# Mutating a minibinder against a mycobacterial YceI-like protein

Our target was a lipid/polyisoprenoid-binding YceI-like domain-containing protein from Mycobacteriaceae: MSALHALLNDPGAVGTWQLVPARSSVRFKNKTFWGLATVTGKFGDVSGAGQIGANAAVSGRLDIRASSLKTGIGKRDEHLRSADFFDVENHPDIHVEVSALEPTGSDTASLTGTITVRGVRQPLPLSATVTPLGDGTVQVSAQAVVDRTTFGVSGNMIGMMPVTTTLLADIVFAKA

We started from this 71-residue minibinder: SDPKLDTLEEKVNLIHEIMTLGMEEKGKKNPFSPKDVYEFIKDVPDATIDLIVKRLNKTRRERRARKAARQ

In silico complex, binder last:
């Protein structure tokens, strides 16, 4: 019996699961300079919740405060917060909503969802690993490639602003 | 050595100059200093920096040609 199957069919798992911020992270990687270099950063403020229904239906939400981004260089962080990029003054949060989960392996799943960046909502199909931990929590790890131009982020500073961004989520949920 | 250090500084200044010109063409001020550019590239391998510089010089030549054709 797979750990994911056991989780979804456990009557004790039914209900609300809360994101544990201290044990969760969302990172991003951008290839810059026409793919010749990589910039890595993370978002420091994330929150969210998930639901497991009695029929094993799964939904979830991840909210990321865009202004919490850090790349290790303060001036780069300021630029990414500006109207030329995330425009955090007008669009403070990035939202991920998951409406369905379909197991694809013993600890893997396909998620149906959306992402909203800069106020623009796009489909975001995801592959995730779902790992029950020994302390009653569940870790969800997923990554996705997002095209910044679909969200109205059009600036390109001579290749320093890549078209695509890889988002990497490592989220711990605890039963409420 | 000194020649290698001078070469990196020259590459940083070139990258910064081209960034500034590209932003000015769009009516924007470059928010980054040469020091900021150094921080962006200090961990990038030297061979990769050379490719970046080569591509930037090509881009600068293409911008000059485009500007001349408009005039």
């Amino acid at each position: 019996m797979s750990a994911l199957h056991a989780l979804l069919n456990d009557p004790g798992a039914v209900g609300t699961w809360q994101l544990v911020p201290a044990r969760s992270s969302v990172r991003f990687k951008n290839k810059t300079f026409w793919g010749l270099a990589t910039v890595t950063g993370k978002f420091g403020d994330v929150s969210g919740a998930g639901q497991i229904g009695a029929n094993a239906a799964v939904s979830g939400r991840l909210d990321i405060r865009a202004s919490s981004l850090k790349t290790g260089i303060g001036k780069r962080d300021e630029h990414l917060r500006s109207a030329d990029f995330f425009d955090v003054e007008n669009h403070p949060d990035i939202h991920v909503e998951v409406s369905a989960l379909e197991p694809t392996g013993s600890d893997t799943a396909s998620l149906t969802g959306t992402i909203t960046v800069r106020g623009v909502r796009q489909p975001l199909p995801l592959s995730a690993t779902v790992t029950p931990l020994g302390d009653g929590t569940v870790q969800v790890s997923a990554q996705a490639v997002v095209d910044r131009t679909t969200f109205g982020v059009s600036g390109n500073m001579i290749g320093m602003m890549p078209v695509t961004t890889t988002l990497l989520a490592d989220i711990v949920f605890a039963k409420a | 050595s000194d020649p290698k250090l001078d070469t990196l500084e020259e590459k940083v200044n070139l990258i910064h100059e081209i960034m500034t010109l590209g932003m000015e063409e769009k009516g924007k001020k470059n928010p980054f200093s040469p020091k900021d550019v150094y921080e962006f590239i200090k961990d990038v391998p030297d061979a990769t920096i050379d490719l970046i510089v080569k591509r930037l010089n090509k881009t600068r030549r293409e911008r000059r040609a485009r500007k001349a054709a408009r005039q």

The site to keep in mind had two sides. One was greasy, with target F33, W34, I73, M157, I158 and M160 in loops and L36 and A37 on a strand. The other was polar, with target K75, R76 and H79 on a helix and D84 in a loop.

Nothing here was measured: every structure and every effect on binding was predicted. In each round, a script mutated the best design so far, the incumbent.

## Round 1: I15Q + D36N

Under I15Q + D36N, the binder's predicted affinity moved downward. Helix 1 traded a hydrophobic side chain for a polar one, and helix 2 lost a negative charge. Neither design could be placed reliably on the target, so contacts offered no explanation. We kept the start.

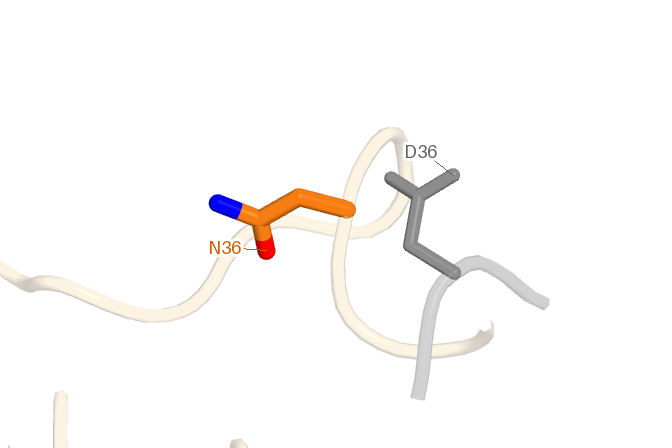
Binder D36N with the old binder laid onto the new pose, old side chain gray and new orange; target residues, otherwise blue, were too distant to draw. These views use one predicted model apiece and draw its polar contacts as dashes; the text counts only contacts that most of the models share.

## Round 2: F32V + R55H

F32V + R55H yielded a binder predicted to grip less firmly than the incumbent. A binder loop lost an aromatic ring, and helix 3 lost a long cationic side chain. With the poses still uncertain, the cause stayed open.

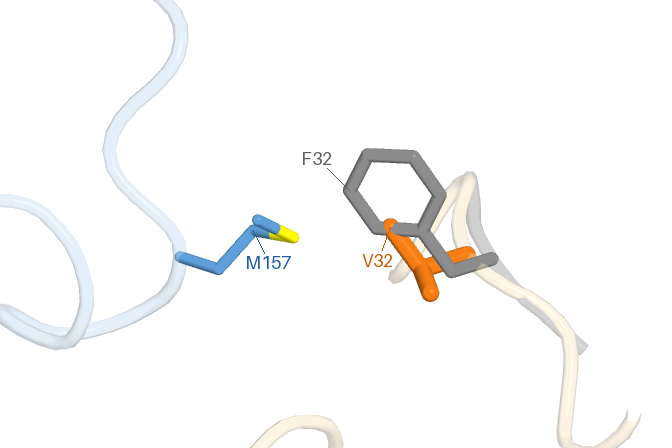
Binder F32V and target M157, with the old binder laid onto the new pose.

## Round 3: F40I + R55P

Swapped into the incumbent, F40I + R55P impaired predicted binding. Helix 2 gave up a ring, and proline may have disrupted helix 3, but we had no dependable pose to check. The start remained the incumbent.

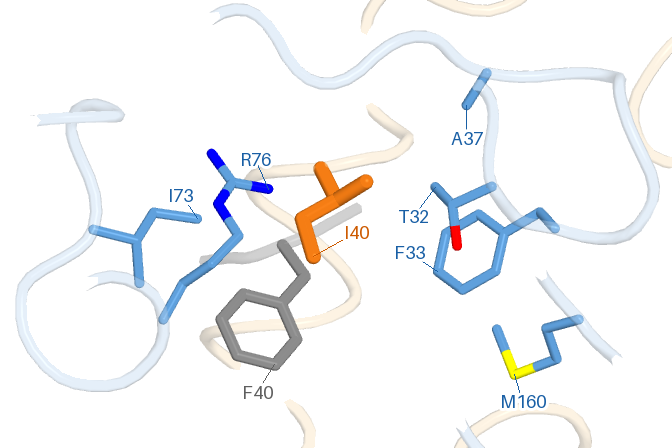
Binder F40I among target T32, F33, A37, I73, R76 and M160.

## Round 4: F32Y + V44L

Introducing F32Y + V44L raised predicted binding greatly, and the pair was carried forward. Now we had a credible pose. Binder Y32 lay against target K75, R76, H79 and M157 and hydrogen-bonded to H79, while binder L44, in another loop, met target A37.

Why might that help? Tyrosine keeps phenylalanine's ring and adds a hydroxyl, which plausibly suited a patch mixing polar groups with hydrocarbon. This round alone could not divide the credit.

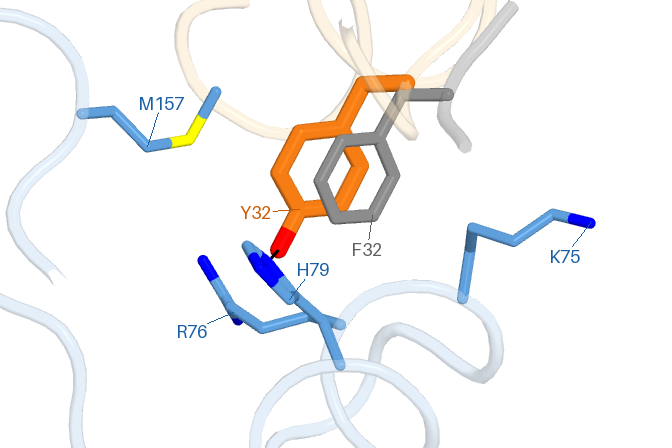
Binder F32Y with target K75, R76, H79 and M157.

## Round 5: F40M + L56M

Under F40M + L56M, modelled affinity moved sharply upward, giving a new incumbent. On helix 2, M40 kept phenylalanine's contacts with target F33 and I73 but let go of R76. On helix 3, L56 had touched only target W34, whereas M56 also reached F33 and I158. Flexible methionine may have fitted better among these greasy loops, though neither mutation was tried alone.

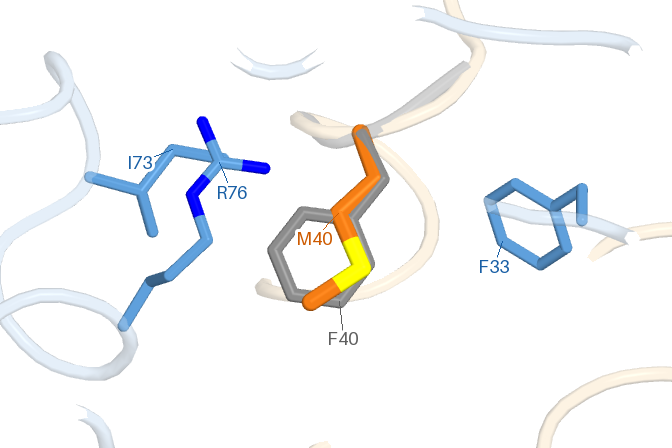
Binder F40M with target F33, I73 and R76.

## Round 6: M23Y + M40F

M23Y + M40F yielded a binder expected to grip about as firmly as the incumbent, which stayed. On helix 1, position 23 switched from target M157 to I158, while binder F40 regained target R76. Elsewhere, binder M19 and K26 picked up target I158 as binder M56 lost it, and binder T59 met target W34.

Since restoring F40 had no evident cost, L56M may have mattered more in the previous round, unless M23Y masked a loss here.

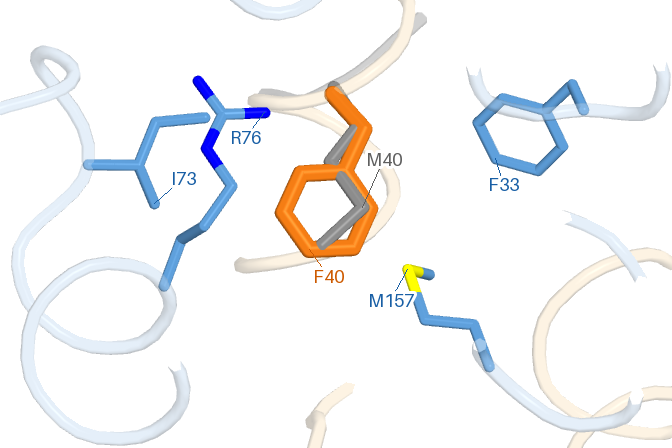
Binder M40F with target F33, I73, R76 and M157.

## Round 7: Y32T + R55W

Swapped into the incumbent, Y32T + R55W severely impaired predicted binding and was dropped. Binder Y32 had engaged target K75, R76, H79 and M157, and binder R55 had rested on target W34; now the complex had no reliable pose. Threonine was probably too short to replace tyrosine, although a bulky tryptophan on helix 3 could also have interfered.

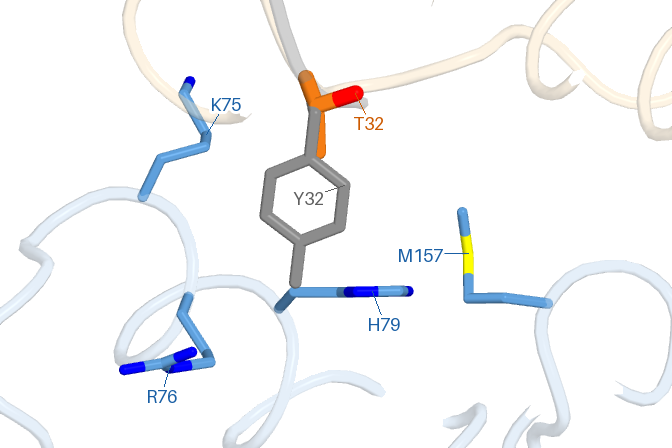
Binder Y32T laid onto the earlier design's pose, with target K75, R76, H79 and M157.

## Round 8: I15F + P31W

Introducing I15F + P31W left computed binding about intact, and the incumbent stood. Binder I15 had grazed target F33, while F15 found no lasting partner. In the binder's loop, W31 kept proline's contact with target H79 and added E78 and S82. Notice that touching more of this polar surface brought the pair no net benefit.

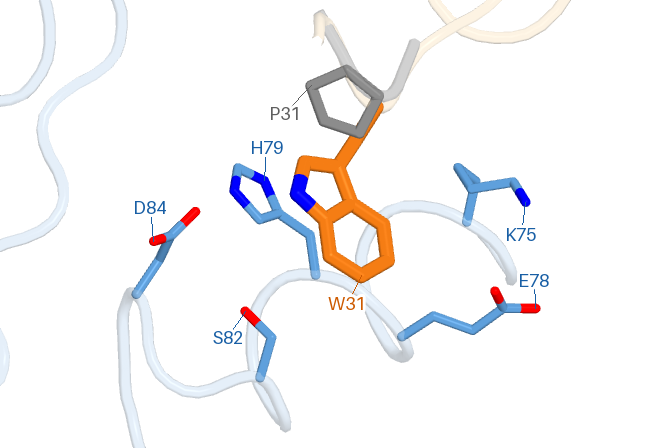
Binder P31W with target K75, E78, H79, S82 and D84.

## Round 9: I15L + M23A

Under I15L + M23A, predicted affinity moved downward, so neither helix 1 mutation was kept. L15 settled against target F33, which isoleucine had only brushed, but A23 lost methionine's contact with target M157. Losing that hydrophobic reach seemed the likelier cause.

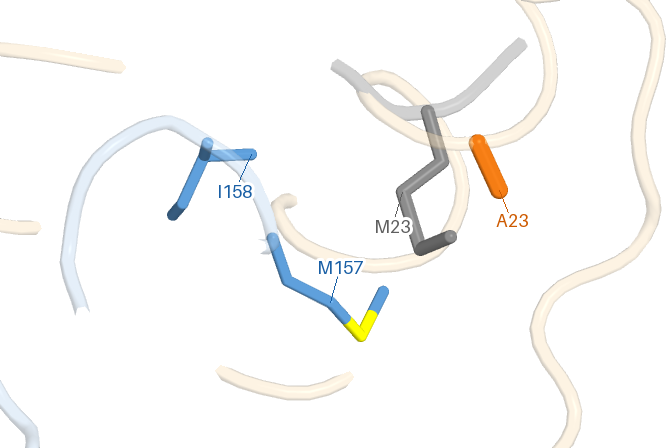
Binder M23A with target M157 and I158.

## Round 10: M19F + R63L

M19F + R63L yielded a binder predicted to grip more firmly, and it became the incumbent. On helix 1, M19 had touched target M157 and M160; F19 held both and added F33 and I158. Binder T59 also gained target I158.

Position 63, on helix 3, made no persistent contact before or after. That pointed to the ring bridging two hydrophobic target loops, though an indirect contribution from L63 remained possible.

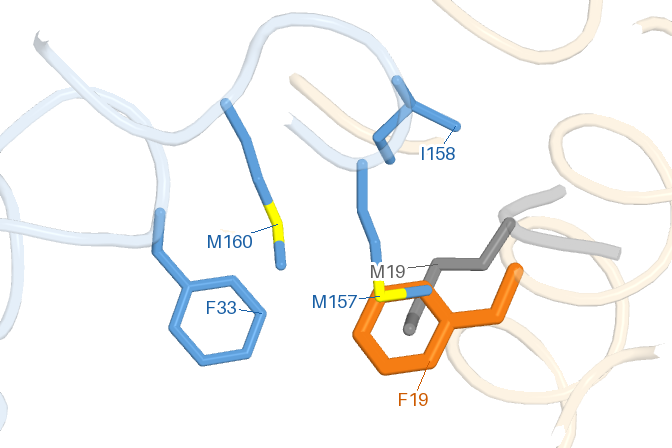
Binder M19F with target F33, M157, I158 and M160.

## Round 11: I18A + L44A

Swapped into the incumbent, I18A + L44A scarcely altered predicted binding and was not adopted. Position 18, on helix 1, skimmed target I158 either way. Binder A44 lost leucine's contact with target A37, while binder T59 gained target W34. The A37 contact thus looked dispensable, suggesting that F32Y had mattered more in round 4.

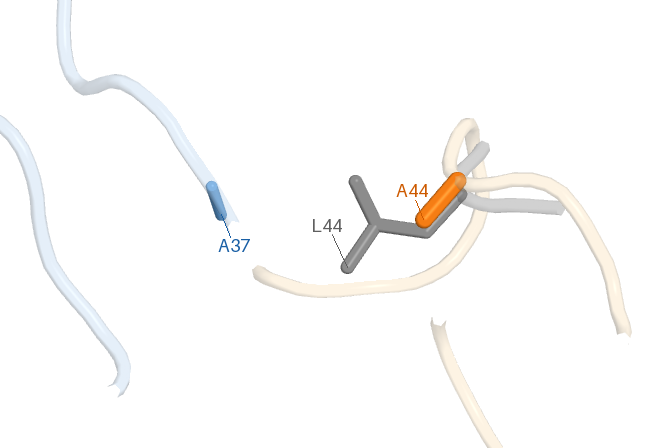
Binder L44A with target A37.

## Round 12: Y32S + T48F

Introducing Y32S + T48F lowered predicted binding steeply, and the incumbent stayed. Position 48, on helix 3, touched target L36 as either residue. Binder S32, however, lost tyrosine's hold on target K75, R76, H79 and M157, hydrogen bond included. As with threonine, a hydroxyl without the ring apparently fell short, though F48 may have added to the loss.

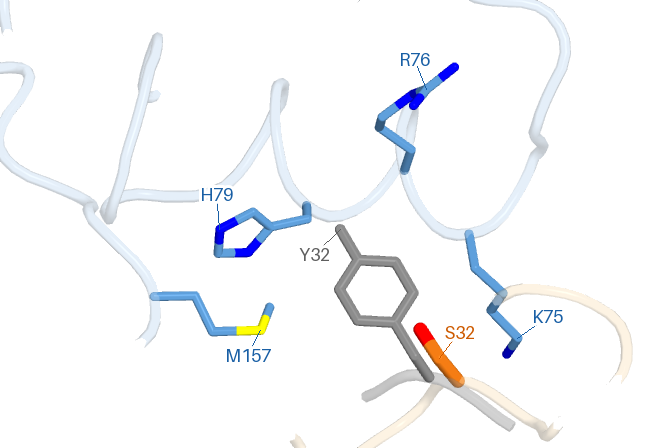
Binder Y32S with target K75, R76, H79 and M157.

## Round 13: D36N + D46E

Under D36N + D46E, computed affinity hardly moved, and we kept the incumbent. On helix 2, N36 lay against target K75 just as aspartate had, so a negative charge there seemed unnecessary. Position 46, on helix 3, had no regular target partner in either form.

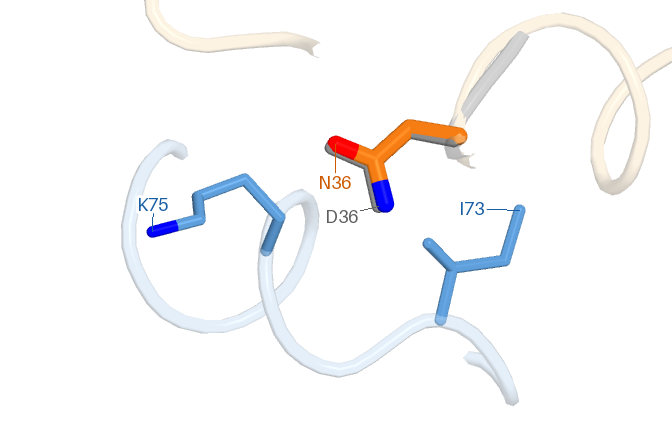
Binder D36N with target I73 and K75.

## Round 14: D36R + I52M

D36R + I52M yielded a binder predicted to grip far less firmly, and it was set aside. Binder D36 had sat against target K75, and binder I52, on helix 3, against target F33 and L36. The variant could not be placed with confidence. Arginine may have repelled target K75, or methionine may have fitted poorly where branched isoleucine had been; we could not tell which.

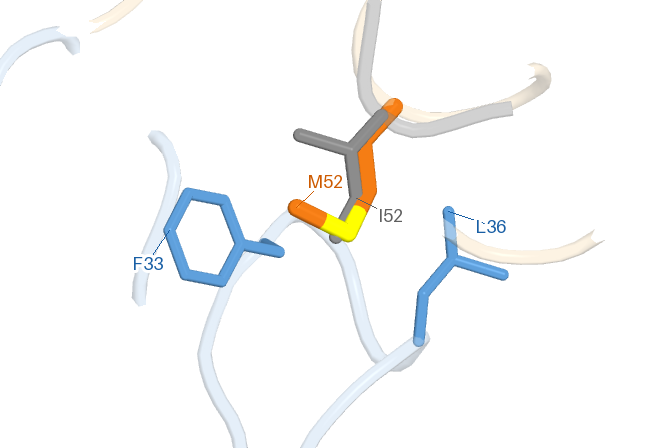
Binder I52M with target F33 and L36.

## Round 15: G22V + M23I

Swapped into the incumbent, G22V + M23I impaired modelled binding and was not kept. On helix 1, V22 pressed against target I158, which glycine had hardly reached. But I23 only grazed target M157 and I158, where methionine had rested on M157.

Three other contacts disappeared: binder P31 with target H79, binder M56 with target F33, and binder T59 with target I158. Two adjacent β-branched residues may have nudged the helix and shifted the wider interface.

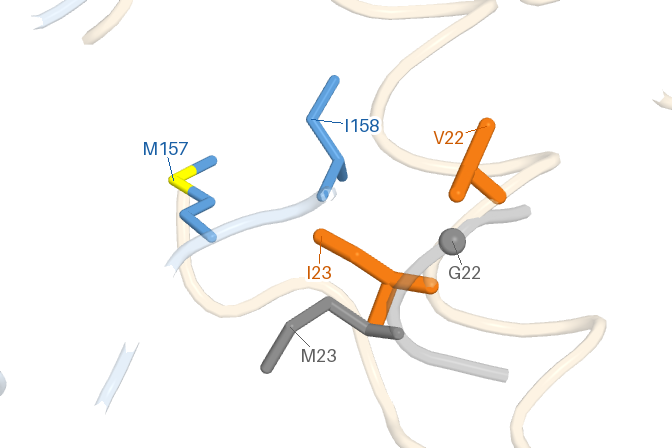
Binder M23I and G22V with target M157 and I158.

## M19F + F32Y + F40M + V44L + L56M + R63L

The best design carried the mutations from rounds 4, 5 and 10. It had a confidently modelled interface and was predicted to bind far better than the start.

Its sequence was: SDPKLDTLEEKVNLIHEIFTLGMEEKGKKNPYSPKDVYEMIKDLPDATIDLIVKRMNKTRRELRARKAARQ

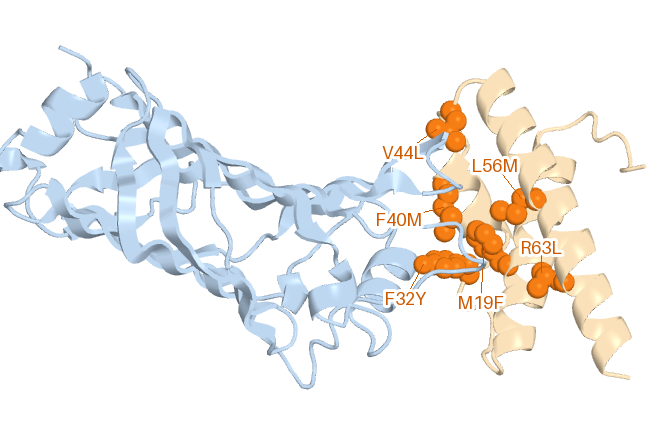
The whole final complex, target pale blue and binder pale orange, with side chains that differ from the start as orange spheres.

So what did this target want? On the polar side, the predictions favored tyrosine at binder position 32, lying against target K75, R76 and M157 and hydrogen-bonding to H79. Binder position 36 accepted aspartate or asparagine beside target K75. Binder K28 formed a salt bridge with target D84, though its worth was never tested.

On the greasy side, they favored hydrophobic side chains with reach: aromatic binder F19 spanning target F33, M157, I158 and M160, and flexible binder M56 spanning target F33, W34 and I158. Methionine served at binder positions 23 and 40, where aromatic rings were also tolerated together. Binder I41, T48, L51, I52 and R55 completed the cover over target F33, W34 and L36.

The predictions disfavored small residues at binder position 32, alanine at 23, β-branched residues at 22 and 23 together, and arginine at 36 combined with methionine at 52. Every variant replacing binder R55 also fared worse. Because the mutations always came in pairs, each single-position preference remained an inference.